# Reading an antibody interface with a DUF488 family protein

Target, a DUF488 family protein: MIVSLGRDLTAALLAPDDFKALSLRLDASWPAGLSDEDIRSGLSEWGSLEDLSHVWVPVQQLRRLGPQDANWLSRFDAMIERAAQYGWTRKQAAEVRMHIDPFSRK

Starting antibody Fv: VH: EVQLVQSGAEVKKPGASVKVSCKASGYTFTDYYIHWVRQAPGQGLEWIGYIAPYFGLATYRRKFQGRVTMTADTSTSTVYMELSSLRSEDTAVYYCAREDEYAYYFDYWGQGTLVTVSS VL: DVQVTQSPSSLSASVGDRVTITCRSSQSIEGFMFANILSWYLHKPGKAPQLLIYEVSNRASGVPDRFSGSGSGTDFTLTISSLQPEDFATYYCQQFWDWKWTFGQGTKVEIK

In silico complex, binder last:
């Protein structure tokens, strides 16, 4: 699944049933030719940057973006448990590691 | 139709740099990632990294960090890979390859560019 | 990082033979997050690599029905049900994991 993030930090969950990857995507509201500093500054309020490729995000912040039915929520929680097995969670699974994918789409 | 056309073969000395180009056509250049993959003589395929052309941001395999730079020119729909501090083991055919959105595989490949590093 | 190992390194077979190539991941990719993102490529000398199979078992456009992929967890196979003269090539599996792409070392298929 992909979080589409606007420059104003408005977030939407794309492909919510695709649990193959967990990435943050900057949408078309972000300017072309972003510098490293632009990315750090723009993302500082949304999550905790590890580097320019990864950000740590509150799990509940992501969970609230998705469908709120029991089936989806159970699958999301299972994904987080899988991420914990690979060392991609911290603070006792309160935060999850996301890849930053600066691919813009419309 | 989708095409990736690469620059011609290069011969370099150890310690030099090489810059290979990959010109894309037949699709919206900024909607897709471009990966670079190489094959040394008698060896398998080795992934180098990728670039997101719209933002000009790249990710490199750790082995190549500090020696590789990828850039994109959206006005010409061209990606460049520059490899510095060349060694004889960098002798290889270098391919650019396109990754479709959400695909995680490479659907179209360039014809390859032979880079020879010799004293 | 994930390691991907192919077996065999090479094989010789006749036209019409069934050929099986295996790819083993050092880490299970089954289930959620990064699950089942394994692909197969064909590579002939002097040619660009060609995508055959994506997401374990899906044939790429224009790939003949004699090519099939299967597997889960750590173990994956490419099967050529009836080897043809044009299938002489080196075959690579490729795994995606944590935004890194790893190729197997390749399997050379030679026609007897």
């Amino acid at each position: 699944m992909i979080v589409s993030l606007g420059r104003d930090l408005t977030a939407a969950l794309l492909a919510p049933d695709d649990f193959k990857a967990l990435s943050l995507r900057l949408d078309a509201s972000w300017p072309a030719g972003l510098s490293d500093e632009d990315i750090r500054s723009g993302l500082s309020e949304w999550g905790s940057l590890e580097d320019l490729s990864h950000v740590w995000v509150p799990v509940q912040q992501l969970r609230r973006l998705g469908p709120q039915d029991a089936n989806w929520l159970s699958r999301f929680d299972a994904m987080i448990e899988r991420a914990a097995q690979y060392g991609w969670t911290r603070k006792q699974a309160a935060e999850v590691r996301m890849h930053i994918d600066p691919f813009s789409r419309k | 139709e989708v095409q990736l056309v690469q620059s011609g073969a290069e011969v370099k000395k150890p310690g030099a740099s090489v810059k290979v180009s990959c010109k894309a056509s037949g699709y919206t250049f900024t909607d897709y990632y471009i990966h670079w993959v190489r094959q040394a003589p008698g060896q398998g395929l080795e992934w180098i990294g990728y670039i997101a052309p719209y933002f000009g941001l790249a990710t490199y395999r750790r082995k190549f960090q500090g020696r590789v730079t990828m850039t994109a020119d959206t006005s010409t729909s061209t990606v460049y890979m520059e490899l510095s501090s060349l060694r004889s083991e960098d002798t290889a055919v270098y391919y650019c390859a396109r990754e479709d959105e959400y695909a995680y595989y490479f659907d179209y490949w360039g014809q390859g560019t032979l880079v020879t590093v010799s004293s | 990082d994930v390691q991907v190992t192919q077996s065999p390194s090479s094989l010789s077979a006749s036209v019409g033979d069934r050929v099986t190539i295996t790819c083993r991941s050092s880490q299970s990719i089954e289930g959620f997050m990064f699950a089942n993102i394994l692909s197969w490529y064909l590579h002939k000398p002097g040619k660009a690599p060609q995508l055959l199979i994506y997401e374990v078992s899906n044939r790429a456009s224009g790939v003949p029905d004699r090519f099939s992929g299967s597997g889960s967890g750590t173990d994956f196979t490419l099967t050529i049900s009836s080897l043809q003269p044009e299938d002489f090539a080196t075959y690579y599996c490729q795994q995606f994991w944590d935004w890194k792409w790893t190729f197997g070392q390749g399997t050379k298929v030679e026609i007897k």

Binder residues are marked HC (heavy chain) or LC (light chain), and unmarked residues belong to the target. Numbering is sequential along each chain.

The heavy chain meets a hydrophobic patch around Trp30, Leu34 and Pro102, along with the charged Arg25, Asp101 and Arg105. The light chain covers Phe19, Lys20, Trp88, His99 and the helical stretch around Arg82.

Every structure and outcome here is computed, with no experimental confirmation. Each mutant is compared with the reference, the best design so far.

## 1. HC Y33W + LC G31Y

Would one expect this mutant to bind less well than the starting design?

Result: Yes, weaker binding is expected. HC Tyr33 hydrogen-bonds to Asp101 and lies against Phe103, while LC Gly31 grazes Arg82. The mutant cannot be placed reliably, and neither enlargement can be blamed alone.

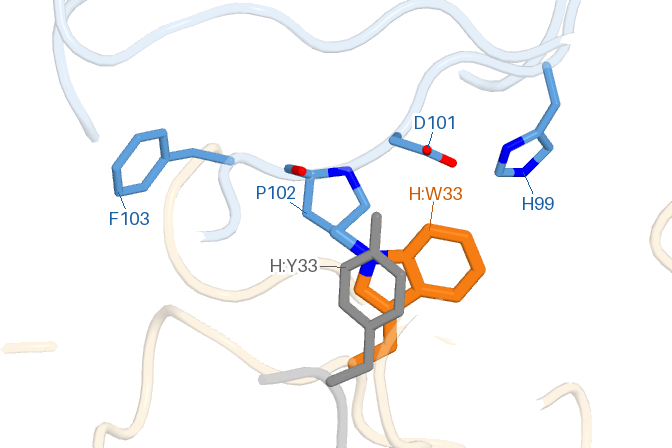
HC Y33W near Asp101 and Phe103, with the old side chain gray, the new orange and target residues blue. Here and below, any dashes link polar atoms that lie close in one sampled model; only those that persist from model to model count as bonds in the text.

## 2. LC I37L

Would this mutation make the complex more or less stable?

Result: About equally stable in the prediction, so the reference stays. Contact with Lys20 thins, perhaps offset by gains nearby, including a salt bridge from LC Glu30 to Arg82.

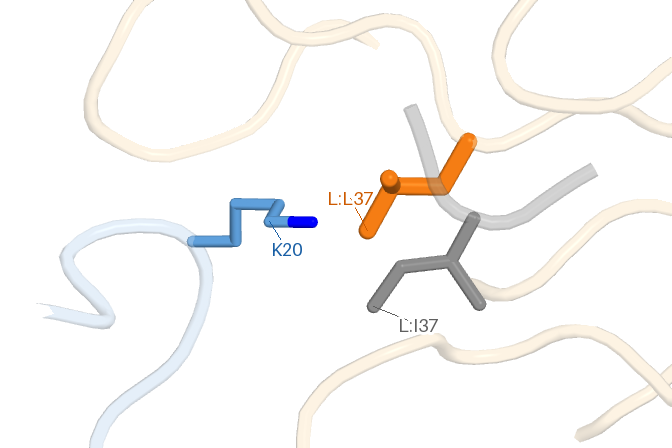
LC I37L beside Lys20.

## 3. HC E101V + LC I37Y

Is this mutant going to bind worse?

Result: Yes, predicted binding is worse. Valine cannot keep HC Glu101's salt bridges to Arg25 and Arg105, and tyrosine adds bulk where LC Ile37 meets Lys20. Either could matter; no dependable structure emerges.

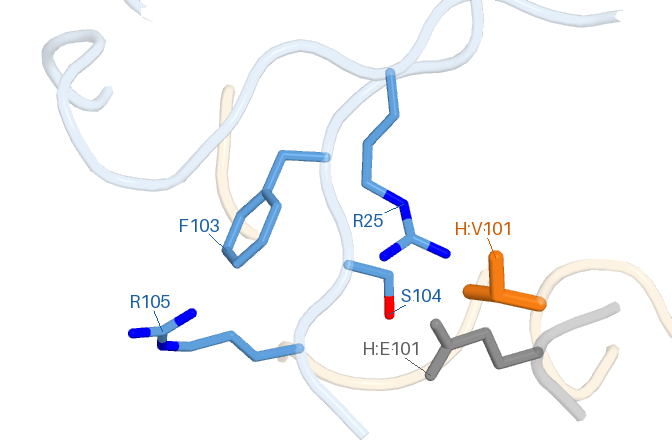
HC E101V near Arg25, Phe103 and Arg105.

## 4. LC Q27Y

Is this mutation likely to hurt the interaction?

Result: Yes, it is predicted to hurt. LC Gln27 only brushes Tyr86 and the mutant's placement is uncertain, so the contacts do not explain the loss.

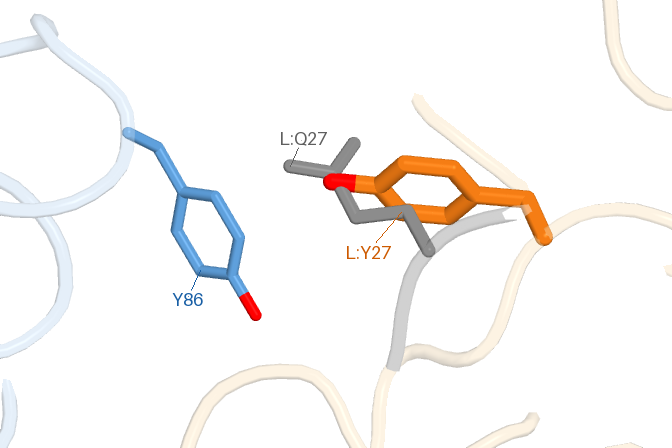
LC Q27Y beside Tyr86.

## 5. HC L57V + LC W99L

Should this pair go into affinity maturation?

Result: No; it undermines modelled binding. HC Leu57 rests on Ile39 and Pro102, and LC Trp99 on Ser23, His99 and Asp101. Smaller side chains may cover these surfaces poorly, but the mutant's geometry is unresolved and the two effects cannot be separated.

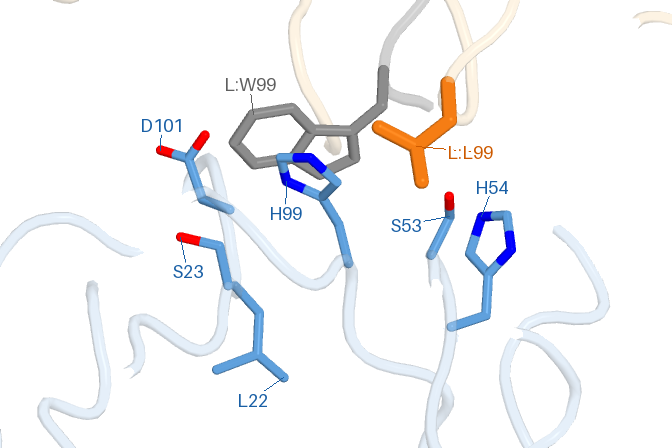
LC W99L near Ser23, His99 and Asp101.

## 6. LC M33E + LC I37L

Would one anticipate weaker binding from this pair?

Result: No, far better binding is predicted, and this mutant becomes the reference. LC Met33 touches Leu22 and Trp88 and shares a backbone hydrogen bond with Phe19. LC Glu33 instead leans on Phe19 and forms a salt bridge with Arg75.

LC Leu37 again only skims Lys20. Since that mutation alone changes little, the glutamate and its new charge pair probably drive the gain.

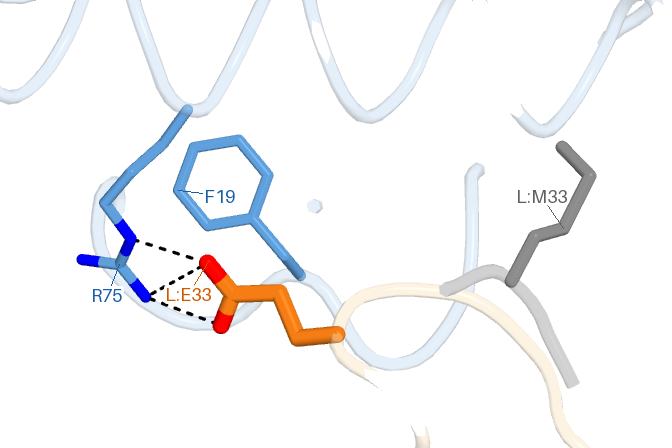
LC M33E near Phe19 and Arg75, with the old binder laid onto the new pose.

## 7. LC W99N

With asparagine here, is the complex more or less stable?

Result: Far less stable, as computed. LC Trp99 spreads its broad ring over Ser23 and His99. Small, polar asparagine probably cannot replace that surface, though no trustworthy pose shows this.

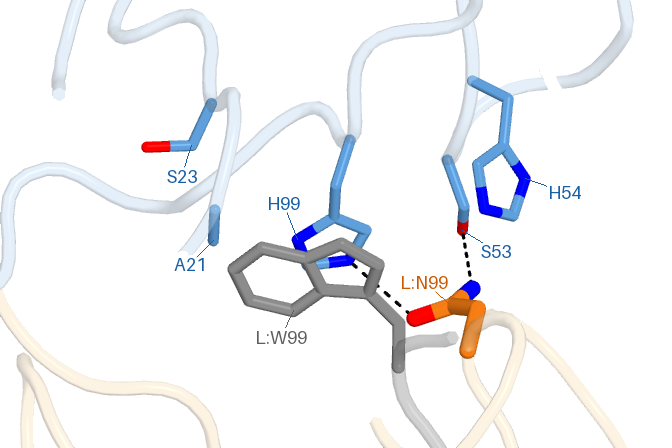
LC W99N near Ser23 and His99.

## 8. HC F55E

Will this mutant bind worse?

Result: Yes, far worse by prediction. HC Phe55 nestles among Leu26, Trp30, Leu34 and Pro102. The mutant has no settled placement, but burying a charge among these nonpolar residues would plausibly be costly.

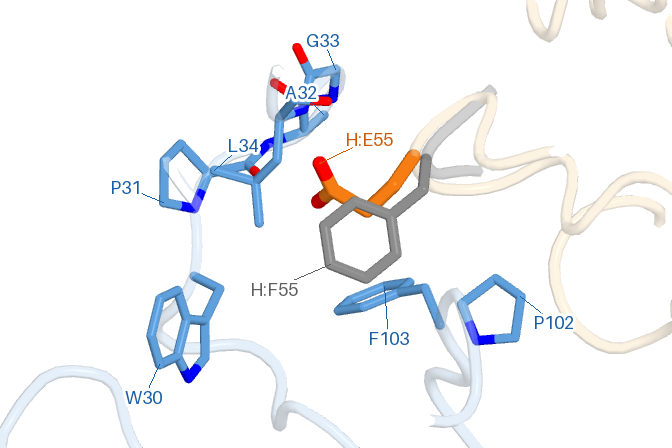
HC F55E laid onto the earlier design's pose, near Trp30, Leu34 and Pro102.

## 9. HC F55Y

Is tyrosine at the same position likely to harm the interaction?

Result: Yes, the predicted harm is large, again without a reliable structure. Tyrosine keeps the ring and adds only a hydroxyl. Together with the glutamate mutant, this suggests that the patch around Trp30 tolerates polar groups poorly.

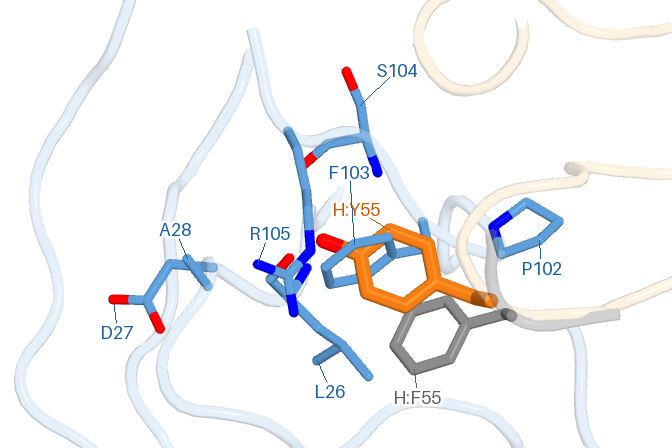
HC F55Y laid onto the earlier design's pose, near Leu26, Pro102 and Phe103.

## 10. LC E33D

Does this mutation belong in a maturation round?

Result: No; computed binding weakens. Aspartate keeps both the Phe19 contact and the Arg75 salt bridge. However, LC Gly31 loses its backbone hydrogen bond to Arg82 and LC Phe32 leaves Ala21, so the shorter side chain may tug the loop out of position.

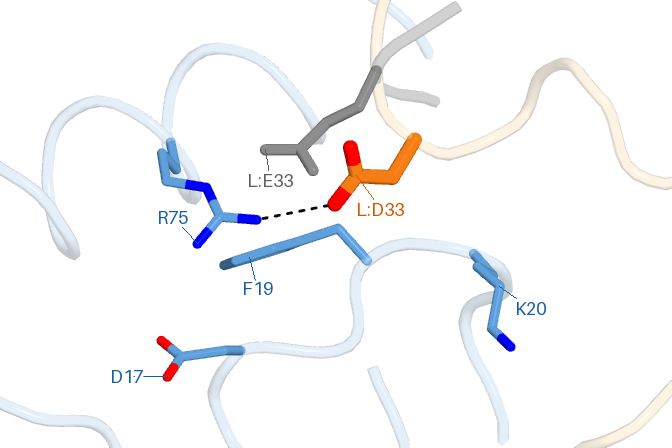
LC E33D near Phe19 and Arg75.

## 11. LC F34G

Would one expect this mutant to bind less well than the reference?

Result: No, better binding is expected, and it becomes the reference. LC Phe34 by now only grazes Arg82, and glycine makes no lasting contact. HC Tyr102 gains contact with Arg25, while LC Gly31 loses its bond to Arg82. Glycine may let the loop relax, but the contacts give no clear explanation.

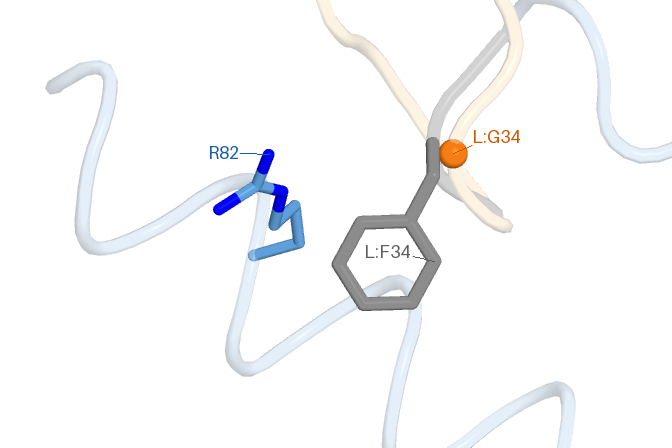
LC F34G beside Arg82.

## 12. HC Y33R

Would arginine here raise or lower the complex's stability?

Result: It lowers predicted stability. HC Tyr33 sits against Pro102 in this reference. Arginine touches Phe103 and pairs with Asp101, but also approaches the positive Arg25. That repulsion, plus neighbouring contacts lost at Ala32, Ile39 and Pro102, may outweigh the gains.

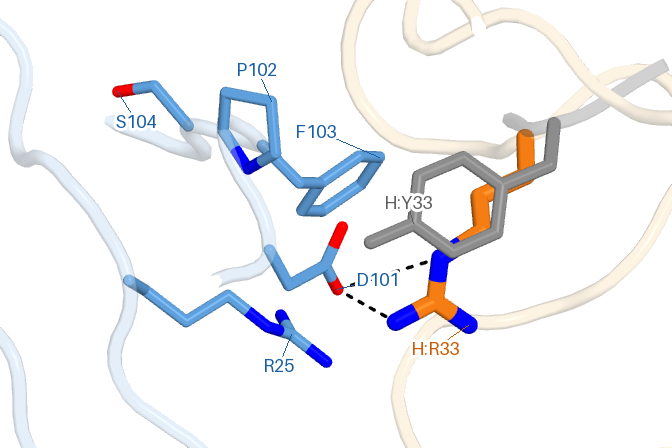
HC Y33R near Arg25, Asp101 and Phe103.

## 13. LC W99H

Is binding going to be worse with histidine here?

Result: Yes, modelled binding is worse. LC Trp99 covers Ala21, Ser23 and His99 and hydrogen-bonds to Asp101. The smaller ring keeps only the contact with the target's His99, suggesting that tryptophan's reach matters.

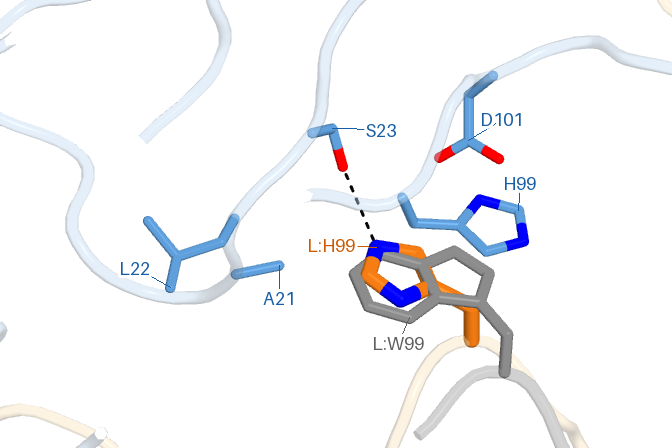
LC W99H near Ala21, Ser23, His99 and Asp101.

## 14. HC E101T + LC D98L

Is this pair likely to damage the interaction?

Result: Yes, severe damage is predicted. HC Glu101 forms salt bridges with Arg25 and Lys106, while LC Asp98 pairs with Arg97 and touches Trp88. Removing both charges is a plausible cause, but the mutant's pose is uncertain and each mutation's share unknown.

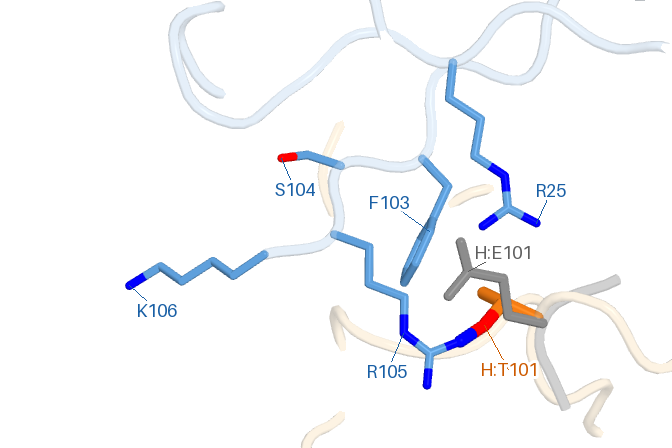
HC E101T near Arg25, Arg105 and Lys106.

## 15. HC A52S

Should affinity maturation include this mutation?

Result: Optional; predicted binding is about the same, and the reference stays. HC Ala52 touches Pro102, whereas serine hydrogen-bonds to its backbone. At Lys20, a backbone hydrogen bond with HC Tyr102 appears and the salt bridge with LC Glu55 disappears. These trades may cancel.

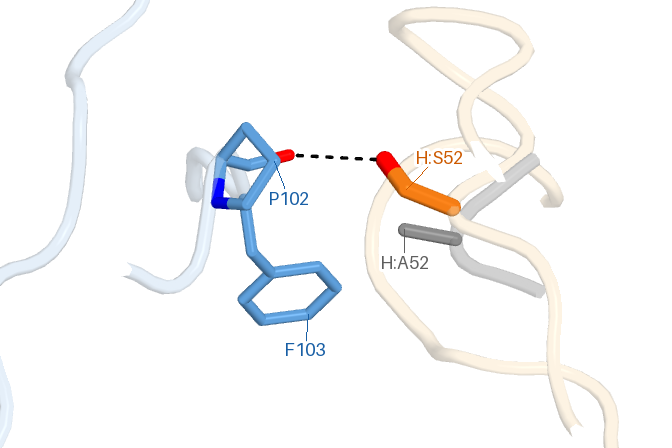
HC A52S near Pro102 and Phe103.

## 16. HC E99R

Would one anticipate weaker binding after this charge reversal?

Result: No, stronger binding is predicted, and the mutation joins the reference. Neither side chain holds a steady contact with the target, so the effect is presumably indirect. HC Glu101 gains a backbone hydrogen bond to Arg25, HC Ala52 meets Phe103, and LC Trp99 settles against Asp101. Meanwhile HC Tyr102 leaves Arg25 and LC Trp99 leaves Ala21.

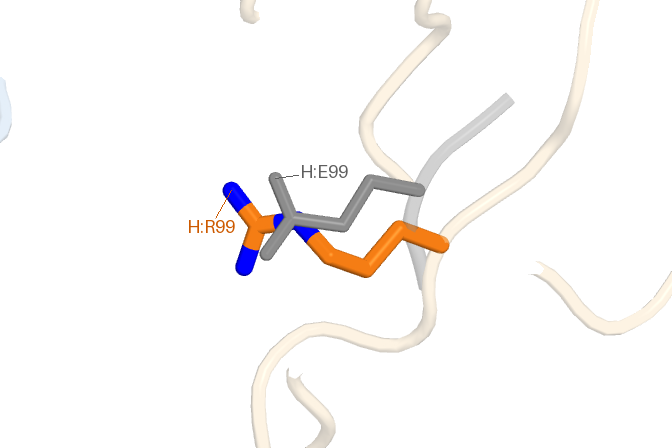
HC E99R, with no target residue close enough to draw.

## 17. HC L57F

Does phenylalanine here leave the complex more or less stable?

Result: More stable, as modelled, so the mutation is kept. HC Leu57 contacts Leu34 and Pro102, while phenylalanine contacts Ile39 and Pro102. The larger nonpolar side chain may fill this edge of the hydrophobic patch better.

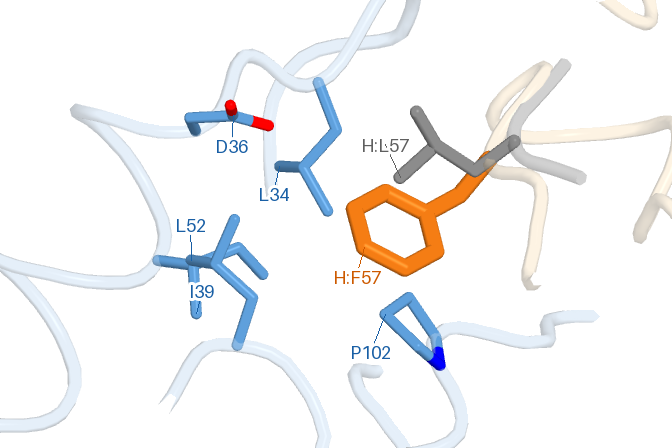
HC L57F near Leu34, Ile39 and Pro102.

## What this target wants

The best design carries HC L57F + HC E99R + LC M33E + LC F34G + LC I37L. It is predicted to bind far better than the start, with a confidently modelled interface.

Final sequence: VH: EVQLVQSGAEVKKPGASVKVSCKASGYTFTDYYIHWVRQAPGQGLEWIGYIAPYFGFATYRRKFQGRVTMTADTSTSTVYMELSSLRSEDTAVYYCARRDEYAYYFDYWGQGTLVTVSS VL: DVQVTQSPSSLSASVGDRVTITCRSSQSIEGFEGANLLSWYLHKPGKAPQLLIYEVSNRASGVPDRFSGSGSGTDFTLTISSLQPEDFATYYCQQFWDWKWTFGQGTKVEIK

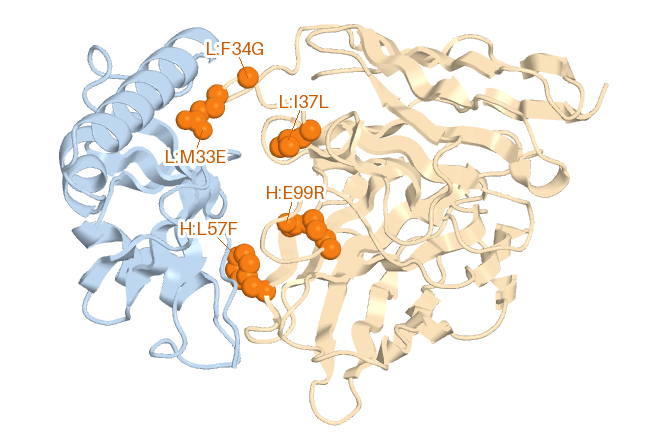
The final complex, with the target pale blue, the binder pale orange and side chains that differ from the start as orange spheres.

The predictions favor nonpolar rings at HC 55 and HC 57 around Pro102, tyrosine at HC 33 beside Asp101, and tryptophan at LC 99 across Ser23 and His99.

They also favor acids facing the target's basic residues, most clearly glutamate rather than aspartate at LC 33, opposite Arg75. HC Glu101, facing Arg25 and Arg105, and LC Asp98, facing Arg97, look worth keeping, although that evidence comes only from double mutants. Glycine at LC 34 and arginine at HC 99 appear to help without steady contacts of their own.

The predictions argue against polar groups at HC 55, smaller side chains at LC 99, arginine at HC 33 and tyrosine at LC 27.